# Refining an antibody Fv against a DUF2283 protein

The target is a bacterial DUF2283 domain-containing protein: MKIKYDKEVDAAYIQMSTKKPDGAVEIAEGVILHTTKRDEIVAIEILDATKKIPIKTLYTLELSAAA

The starting Fv, numbered sequentially along each chain: VH: QVQLVQSGAEVKKPGASVKVSCKASGYAFKIQIFHWVRQAPGQGLEWMGRIDGHNGNTKYAPRLQDRVTMTRDTSTSTVYMELSSLRSEDTAVYYCAREQTFIPEEYYWGQGTTVTVSS VL: DVVMTQSPLSLPVTLGQPASISCKSSQSVLDSDGDTNLNWFQQRPGQSPRRLIYEVSDRASGVPDRFSGSGSGTDFTLKISRVEAEDVGVYYCMQSIEGIGTFGQGTRLEIK

In silico complex, binder last:
Amino acid sequence: MKIKYDKEVDAAYIQMSTKKPDGAVEIAEGVILHTTKRDEIVAIEILDATKKIPIKTLYTLELSAAA
Amino acid sequence: QVQLVQSGAEVKKPGASVKVSCKASGYAFKIQIFHWVRQAPGQGLEWMGRIDGHNGNTKYAPRLQDRVTMTRDTSTSTVYMELSSLRSEDTAVYYCAREQTFIPEEYYWGQGTTVTVSS
Amino acid sequence: DVVMTQSPLSLPVTLGQPASISCKSSQSVLDSDGDTNLNWFQQRPGQSPRRLIYEVSDRASGVPDRFSGSGSGTDFTLKISRVEAEDVGVYYCMQSIEGIGTFGQGTRLEIK
């Protein structure tokens, strides 16, 4: 599982799968679900991330393999 | 799948304005960054500017910033480029293109809109 | 005001032979985060452009592996290992440092 943050657009991307996404749908305001054609979850994208998560937390997160 | 469908061809007189639309279908509009690029007959590509589908923030080419305005309408999944004070050298095919921040391998272009500026 | 200069502007190539296109920027296009936003686009006759390469060397979705990009700083190269008939068109490099894009002049690739 990888977490990416883009400062320019203030968005976070929580990647759960390396499969190619086929679509993306907004499931709640500023929360985008990326899925395959078979509705398998690839990633969650969070818009306005600093308004939803403290900015310091974004810079201090460490990514680790899911166990 | 993502499709970008642009408005039809336009013929304008010098001094007028033109507004070209680009409708993105199928997927979440708010995760997309849209670019406008034009190509005069027989010439290369010229980048005009970009707009963030989510917040509407824009960046424009310095040569065009006084004459170009880009807007978006999230309810219709549409971006617009308006160019004012048209001149004959603005005759070109105008393209929209889109990218996503976190899926950079995907980049799509509209079909182009021909704008002709003639007296 | 970054200027992108391509060479050659015209590139006749024999089918099956390699091709190489140079792109030079007037200033470094390395951003403060260490990313180099250097792209290559292809425009086939009568078609909209498509992106081939992003971030100097990464191939876009659906782009054959005979296309490769390289370079750093101000000097960048697009290579086609074996030119095919469908590769005819105009190739553009583009930088987008600080979100402001600039295309090179284009290189017309033709089969001789």

All structures and binding outcomes here are computational estimates, and none has been measured.

Round 1. Heavy Y27M+I31L+T101I+F102Y is predicted to weaken binding, so the starting design remains the incumbent. In that design, heavy Y27 hydrogen-bonds to the backbone of target D22, heavy I31 lies against target I32 and E45, and heavy T101 meets target D6. Heavy F102 nestles among target strand residues K4, D6, A11, A12, Y13 and E45. The variant cannot be placed reliably on the target, and no single change can be blamed.

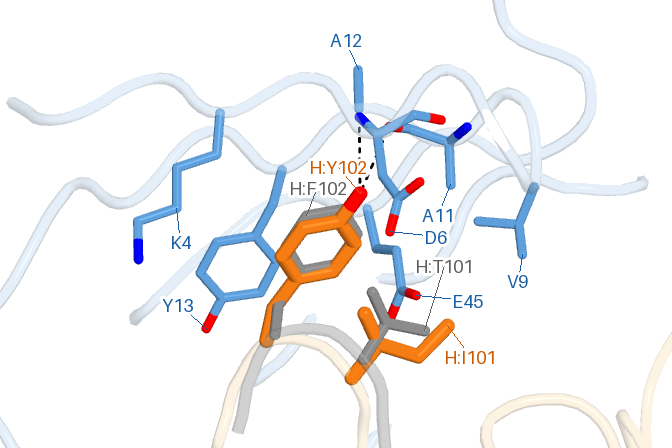
Heavy F102Y+T101I near target D6, A11 and Y13, with old side chains gray, new ones orange and target residues blue. These views use one predicted model apiece and draw its polar contacts as dashes; the text follows the consensus of the predictions, so the two can differ.

Round 2. Heavy A28H+I33T+H54V+T101Y is computed to be unfavorable. The incumbent's heavy A28 forms a backbone hydrogen bond with target A24 and touches target I32, while heavy H54 rests on target L47 and hydrogen-bonds to target D48. Valine cannot offer histidine's side-chain hydrogen bond, which may contribute, but the variant's position is too uncertain to tell.

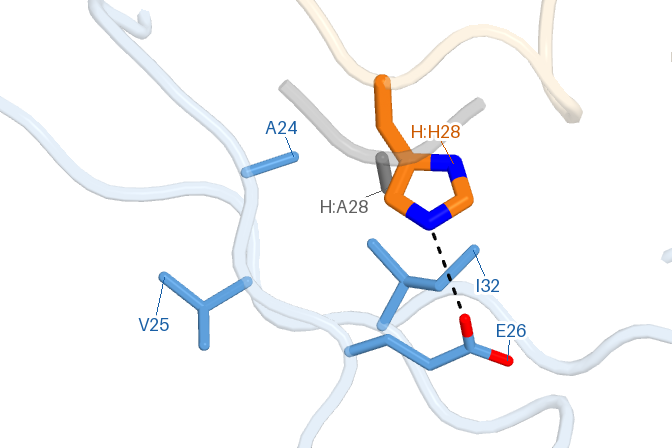
Heavy A28H beside target A24, V25, E26 and I32.

Round 3. With heavy Y27Q+A28F+I33Y+F102L, predicted affinity is lower. The changes remove the rings that contact the target at heavy 27 and 102, and add rings at heavy 28, beside target I32, and heavy 33, which only grazes target V9. No dependable model of the complex emerges to show which matters.

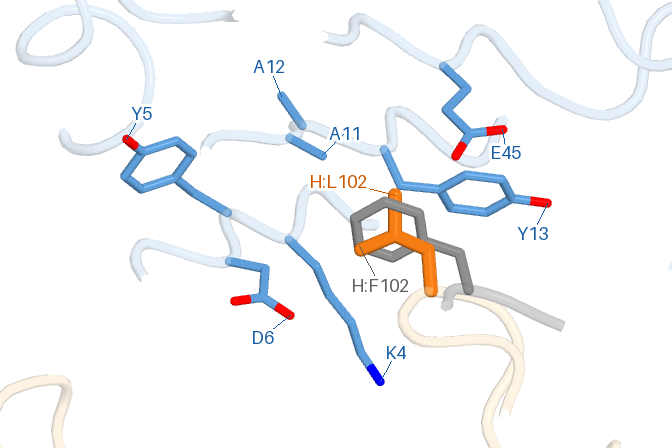
Heavy F102L among target K4, D6, A11, Y13 and E45.

Round 4. Heavy D52E+F102L+I103Q with light S61T is predicted to be damaging. In the incumbent, heavy D52 skims target V9, heavy I103 leans on target P21, and light S61 hydrogen-bonds to target K20. Giving up the phenylalanine ring and the nonpolar isoleucine could loosen CDR-H3, though the new contacts cannot be resolved.

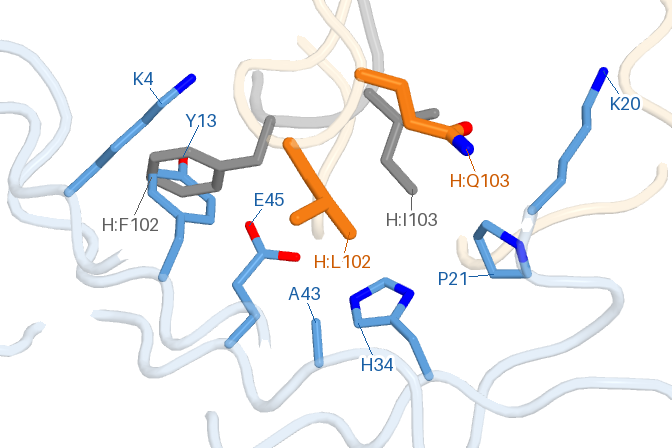
Heavy F102L+I103Q with target K4, Y13, K20 and P21.

Round 5. Heavy A28L+I31V+E106D with light E98G is predicted to strengthen binding and becomes the incumbent. Heavy L28 lies against target A24 and I32, without alanine's backbone hydrogen bond. Heavy V31 keeps target I32 and E45 and adds H34. Nearby, heavy Y27 trades its hydrogen bond to target D22 for bonds to the target's G23 backbone and H34, and also reaches target A24, while heavy K30 loses target L47. Heavy D106 preserves the salt bridge to target K20, and light G98 only brushes target E8. A better-seated CDR-H1 is a plausible explanation, but no change is isolated.

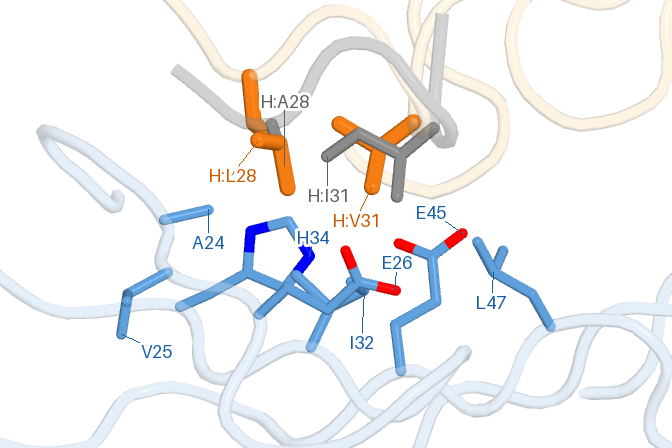
Heavy I31V+A28L facing target A24, I32, H34 and E45.

Round 6. Heavy D52E is computed to be favorable and is carried forward. Glutamate sits firmly against target V9, which aspartate hardly reaches, although heavy I33 loses its own contact with that valine. The charge is unchanged, so the benefit probably comes from the reach of an extra methylene. The same change appears in round 4, showing how a losing combination can hide a potentially useful substitution.

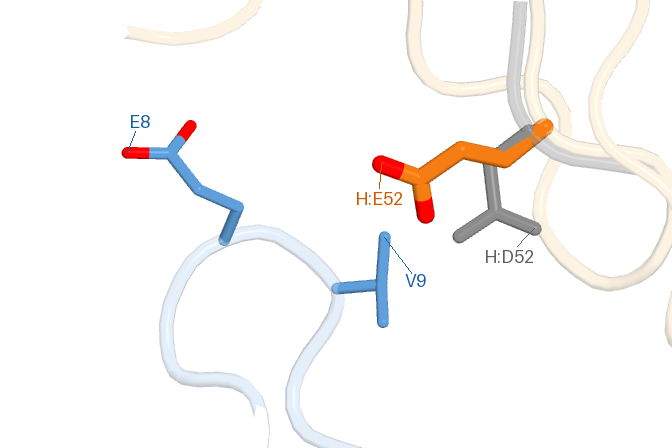
Heavy D52E next to target E8 and V9.

Round 7. Heavy V31K is predicted to be severely damaging. Valine fits among target I32, H34 and E45, whereas the lysine variant has no credible bound arrangement. Pairing lysine with target E45 might look attractive, but a long, charged side chain is probably hard to accommodate here and costly to remove from water.

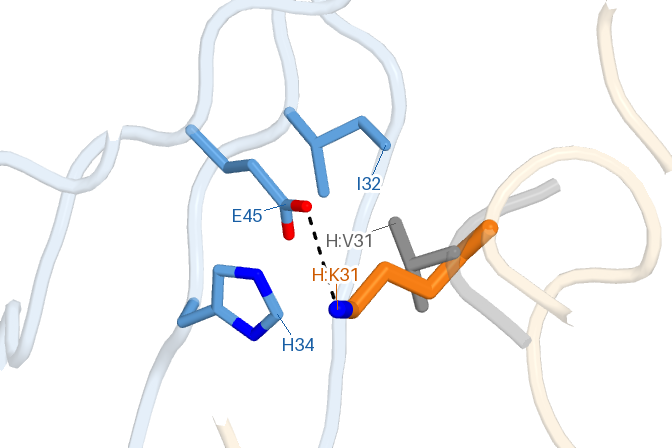
Heavy V31K with target I32, H34 and E45.

Round 8. For heavy L28F+E52D, predicted affinity is much lower. The variant's placement is uncertain, but the return to aspartate undoes round 6 and presumably its contact with target V9. The loss is larger than that earlier gain, suggesting that phenylalanine also suits target A24 and I32 less well than leucine does.

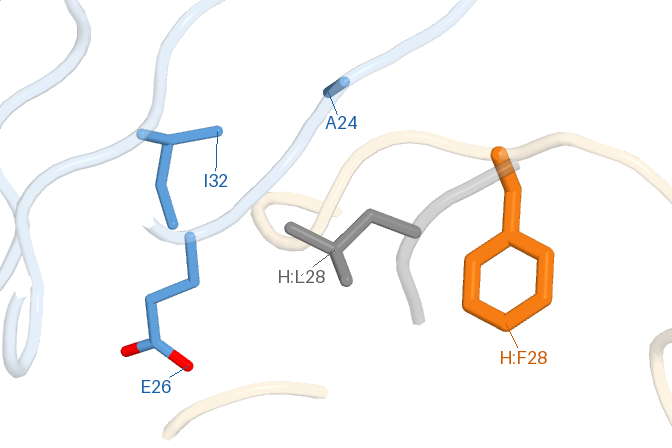
Heavy L28F, laid onto the earlier design's pose, near target A24, E26 and I32.

Round 9. Heavy Y27K+H54R is predicted to weaken binding greatly. Tyrosine spans target D22, G23, A24 and H34, while lysine manages only a hydrogen bond to the target D22 backbone. Heavy V31 also loses target H34, and heavy D106 its salt bridge. Heavy R54 stays on target L47 and forms a salt bridge with target D48. The lost tyrosine contacts seem the likelier cause, though the changes are not tested apart.

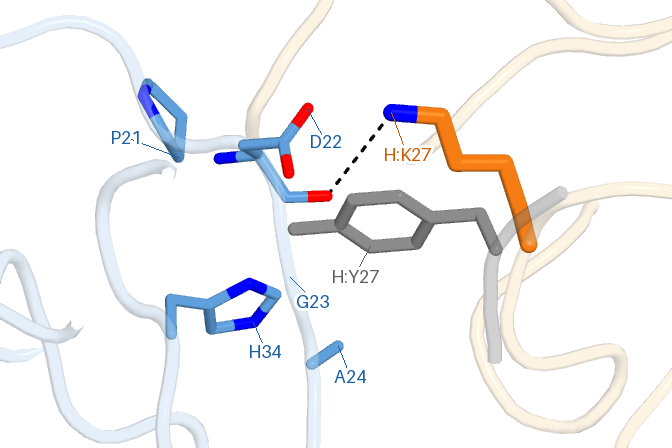
Heavy Y27K alongside target D22, G23, A24 and H34.

Round 10. Heavy V31T with light D33S is predicted to be tolerated, with no clear gain, so the incumbent stands. Threonine has nearly the shape of valine and retains target I32, H34 and E45, suggesting that size matters more here than strict hydrophobicity. The light-chain change gives up only a glancing contact with target K7.

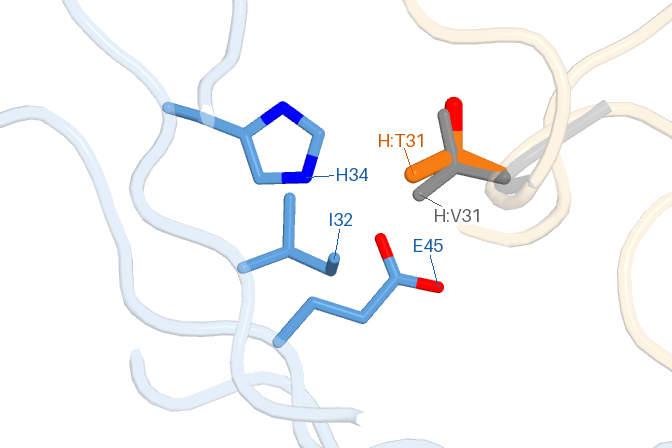
Heavy V31T amid target I32, H34 and E45.

Round 11. Heavy F102Y is computed to be strongly unfavorable. Of the broad patch that phenylalanine covers, tyrosine retains only target Y13. Heavy T101 also loses target D6, and a new contact between light D33 and target K7 does not compensate. The sole chemical difference is a hydroxyl, so the site probably lacks either room for it or a suitably placed hydrogen-bond partner.

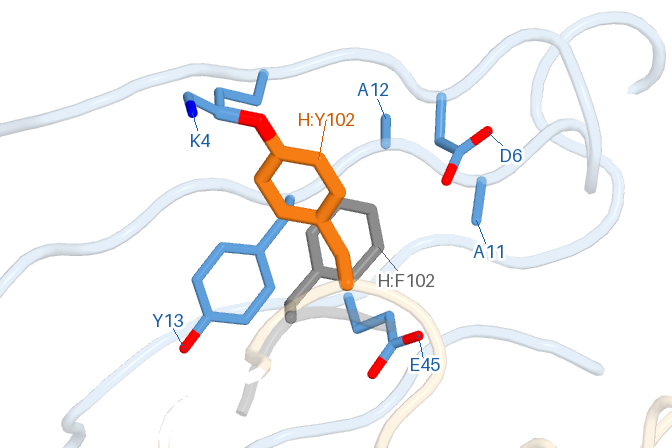
Heavy F102Y with target K4, D6, A11, A12, Y13 and E45.

Round 12. Heavy T101Y lowers predicted affinity. Tyrosine leaves target D6 and extends to target V9, A11 and L47. Those contacts alone do not explain the loss, but they show that touching more of the target need not improve a design.

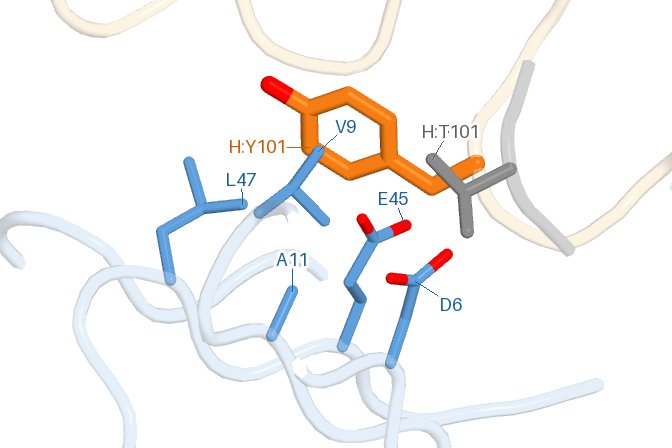
Heavy T101Y near target D6, V9, A11 and L47.

Round 13. Heavy R50S+D106N leaves predicted affinity about the same and is not kept. Serine drops arginine's faint contacts with target E8 and V9, and asparagine gives up the salt bridge to target K20. Unless the changes offset each other, that bridge seems to contribute little, as is common for charge pairs exposed to water.

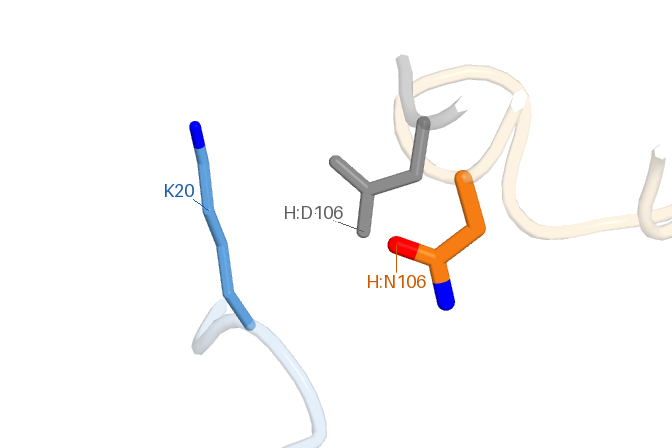
Heavy D106N and target K20.

Round 14. Heavy N57K+T101V is predicted to be advantageous and joins the incumbent. Heavy K57 hydrogen-bonds to the backbone of target E8, where asparagine has no lasting contact. Heavy V101 keeps target D6 and adds V9, plausibly because replacing threonine's hydroxyl with a methyl suits that nonpolar neighbor without adding much bulk. Either change, or both, may account for the gain.

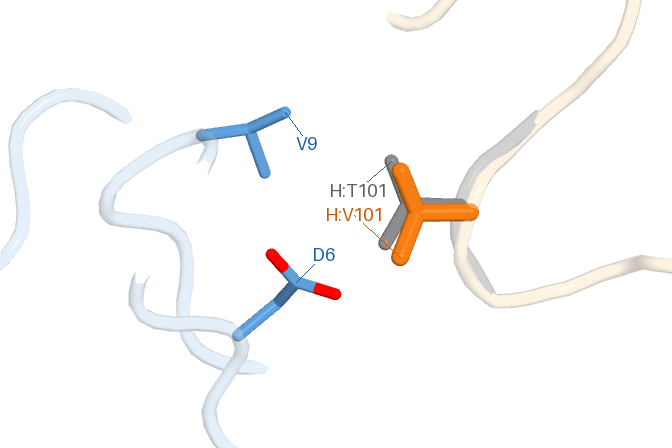
Heavy T101V beside target D6 and V9.

Round 15. Heavy Y27K+L28N+V101R with light S61W is computed to be unfavorable. Heavy K27 again holds only the target D22 backbone, heavy N28 loses target I32, and the heavy D106 salt bridge disappears. Heavy R101 exchanges target D6 for a salt bridge with target E45, and light W61 replaces a hydrogen bond with packing against target K20 and P21. Heavy K30 and I103 also pick up target L47 and H34, respectively. The losses in CDR-H1 may outweigh these additions.

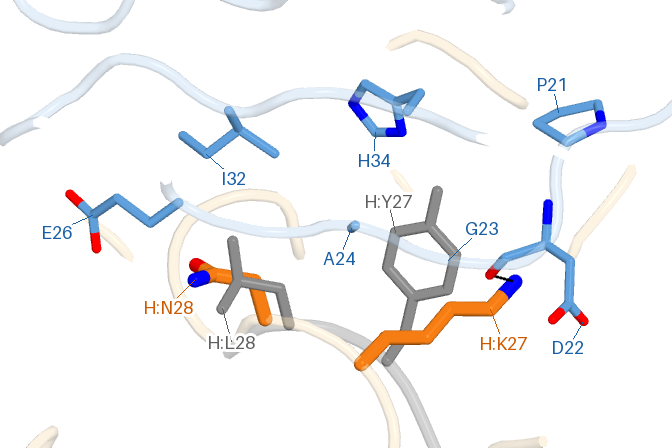
Heavy Y27K+L28N facing target D22, G23, A24, I32 and H34.

Round 16. Heavy L28F+V31W is predicted to weaken binding sharply. Heavy F28 keeps target A24 but loses I32, while heavy W31 stays on target I32 and swaps H34 and E45 for L47. Both heavy D106 and light S61 let go of target K20. The larger rings probably crowd the surface around target I32 and shift the Fv, though their separate effects are unknown.

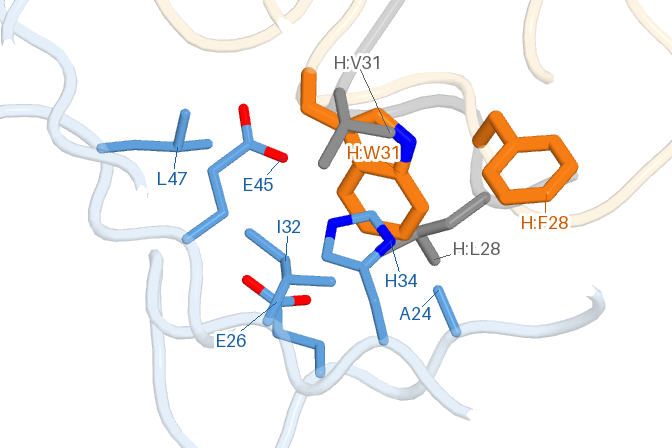
Heavy V31W+L28F with target A24, I32, H34, E45 and L47.

The best design is the incumbent from round 14, which carries heavy A28L+I31V+D52E+N57K+T101V+E106D and light E98G. Its interface is modelled with confidence, and its predicted binding is far better than that of the starting design.

Its sequence: VH: QVQLVQSGAEVKKPGASVKVSCKASGYLFKVQIFHWVRQAPGQGLEWMGRIEGHNGKTKYAPRLQDRVTMTRDTSTSTVYMELSSLRSEDTAVYYCAREQVFIPEDYYWGQGTTVTVSS VL: DVVMTQSPLSLPVTLGQPASISCKSSQSVLDSDGDTNLNWFQQRPGQSPRRLIYEVSDRASGVPDRFSGSGSGTDFTLKISRVEAEDVGVYYCMQSIGGIGTFGQGTRLEIK

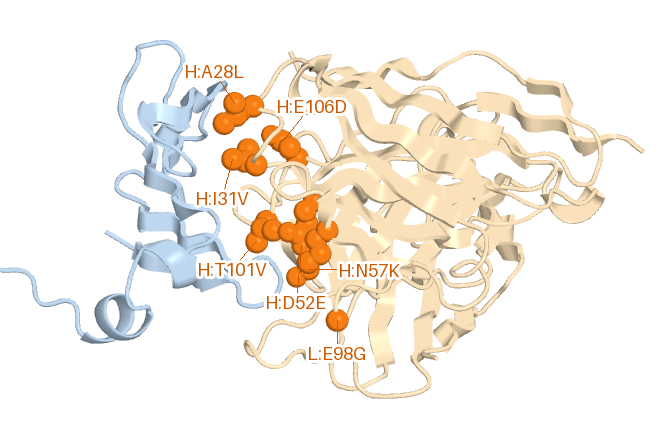
The whole final complex, with the target pale blue, the binder pale orange and the side chains that differ from the start as orange spheres.

Against this target, the predictions favor two aromatic anchors supported by closely fitted aliphatic side chains. Heavy 102 is best as phenylalanine, set against the target strands around A11 and Y13. Heavy 27 appears to suit tyrosine, which combines packing with hydrogen bonds to the target's G23 backbone and H34, although it is never changed alone. Around target I32, the preference is for leucine at heavy 28 and a small branched residue, valine or threonine, at heavy 31. Around target E8 and V9, it is for glutamate at heavy 52 and the pairing of lysine at heavy 57 with valine at heavy 101.

The best model also keeps polar links from heavy K30, H54 and K59 to target E26, D48 and E8, respectively, though their individual worth is untested. The salt bridge to target K20 looks dispensable. The predictions argue against a hydroxyl on the heavy 102 ring, lysine at heavy 31, tyrosine at heavy 101 and, less directly, large rings at heavy 28 and 31. They also disfavor designs that gain a salt bridge while giving up the close fit of CDR-H1.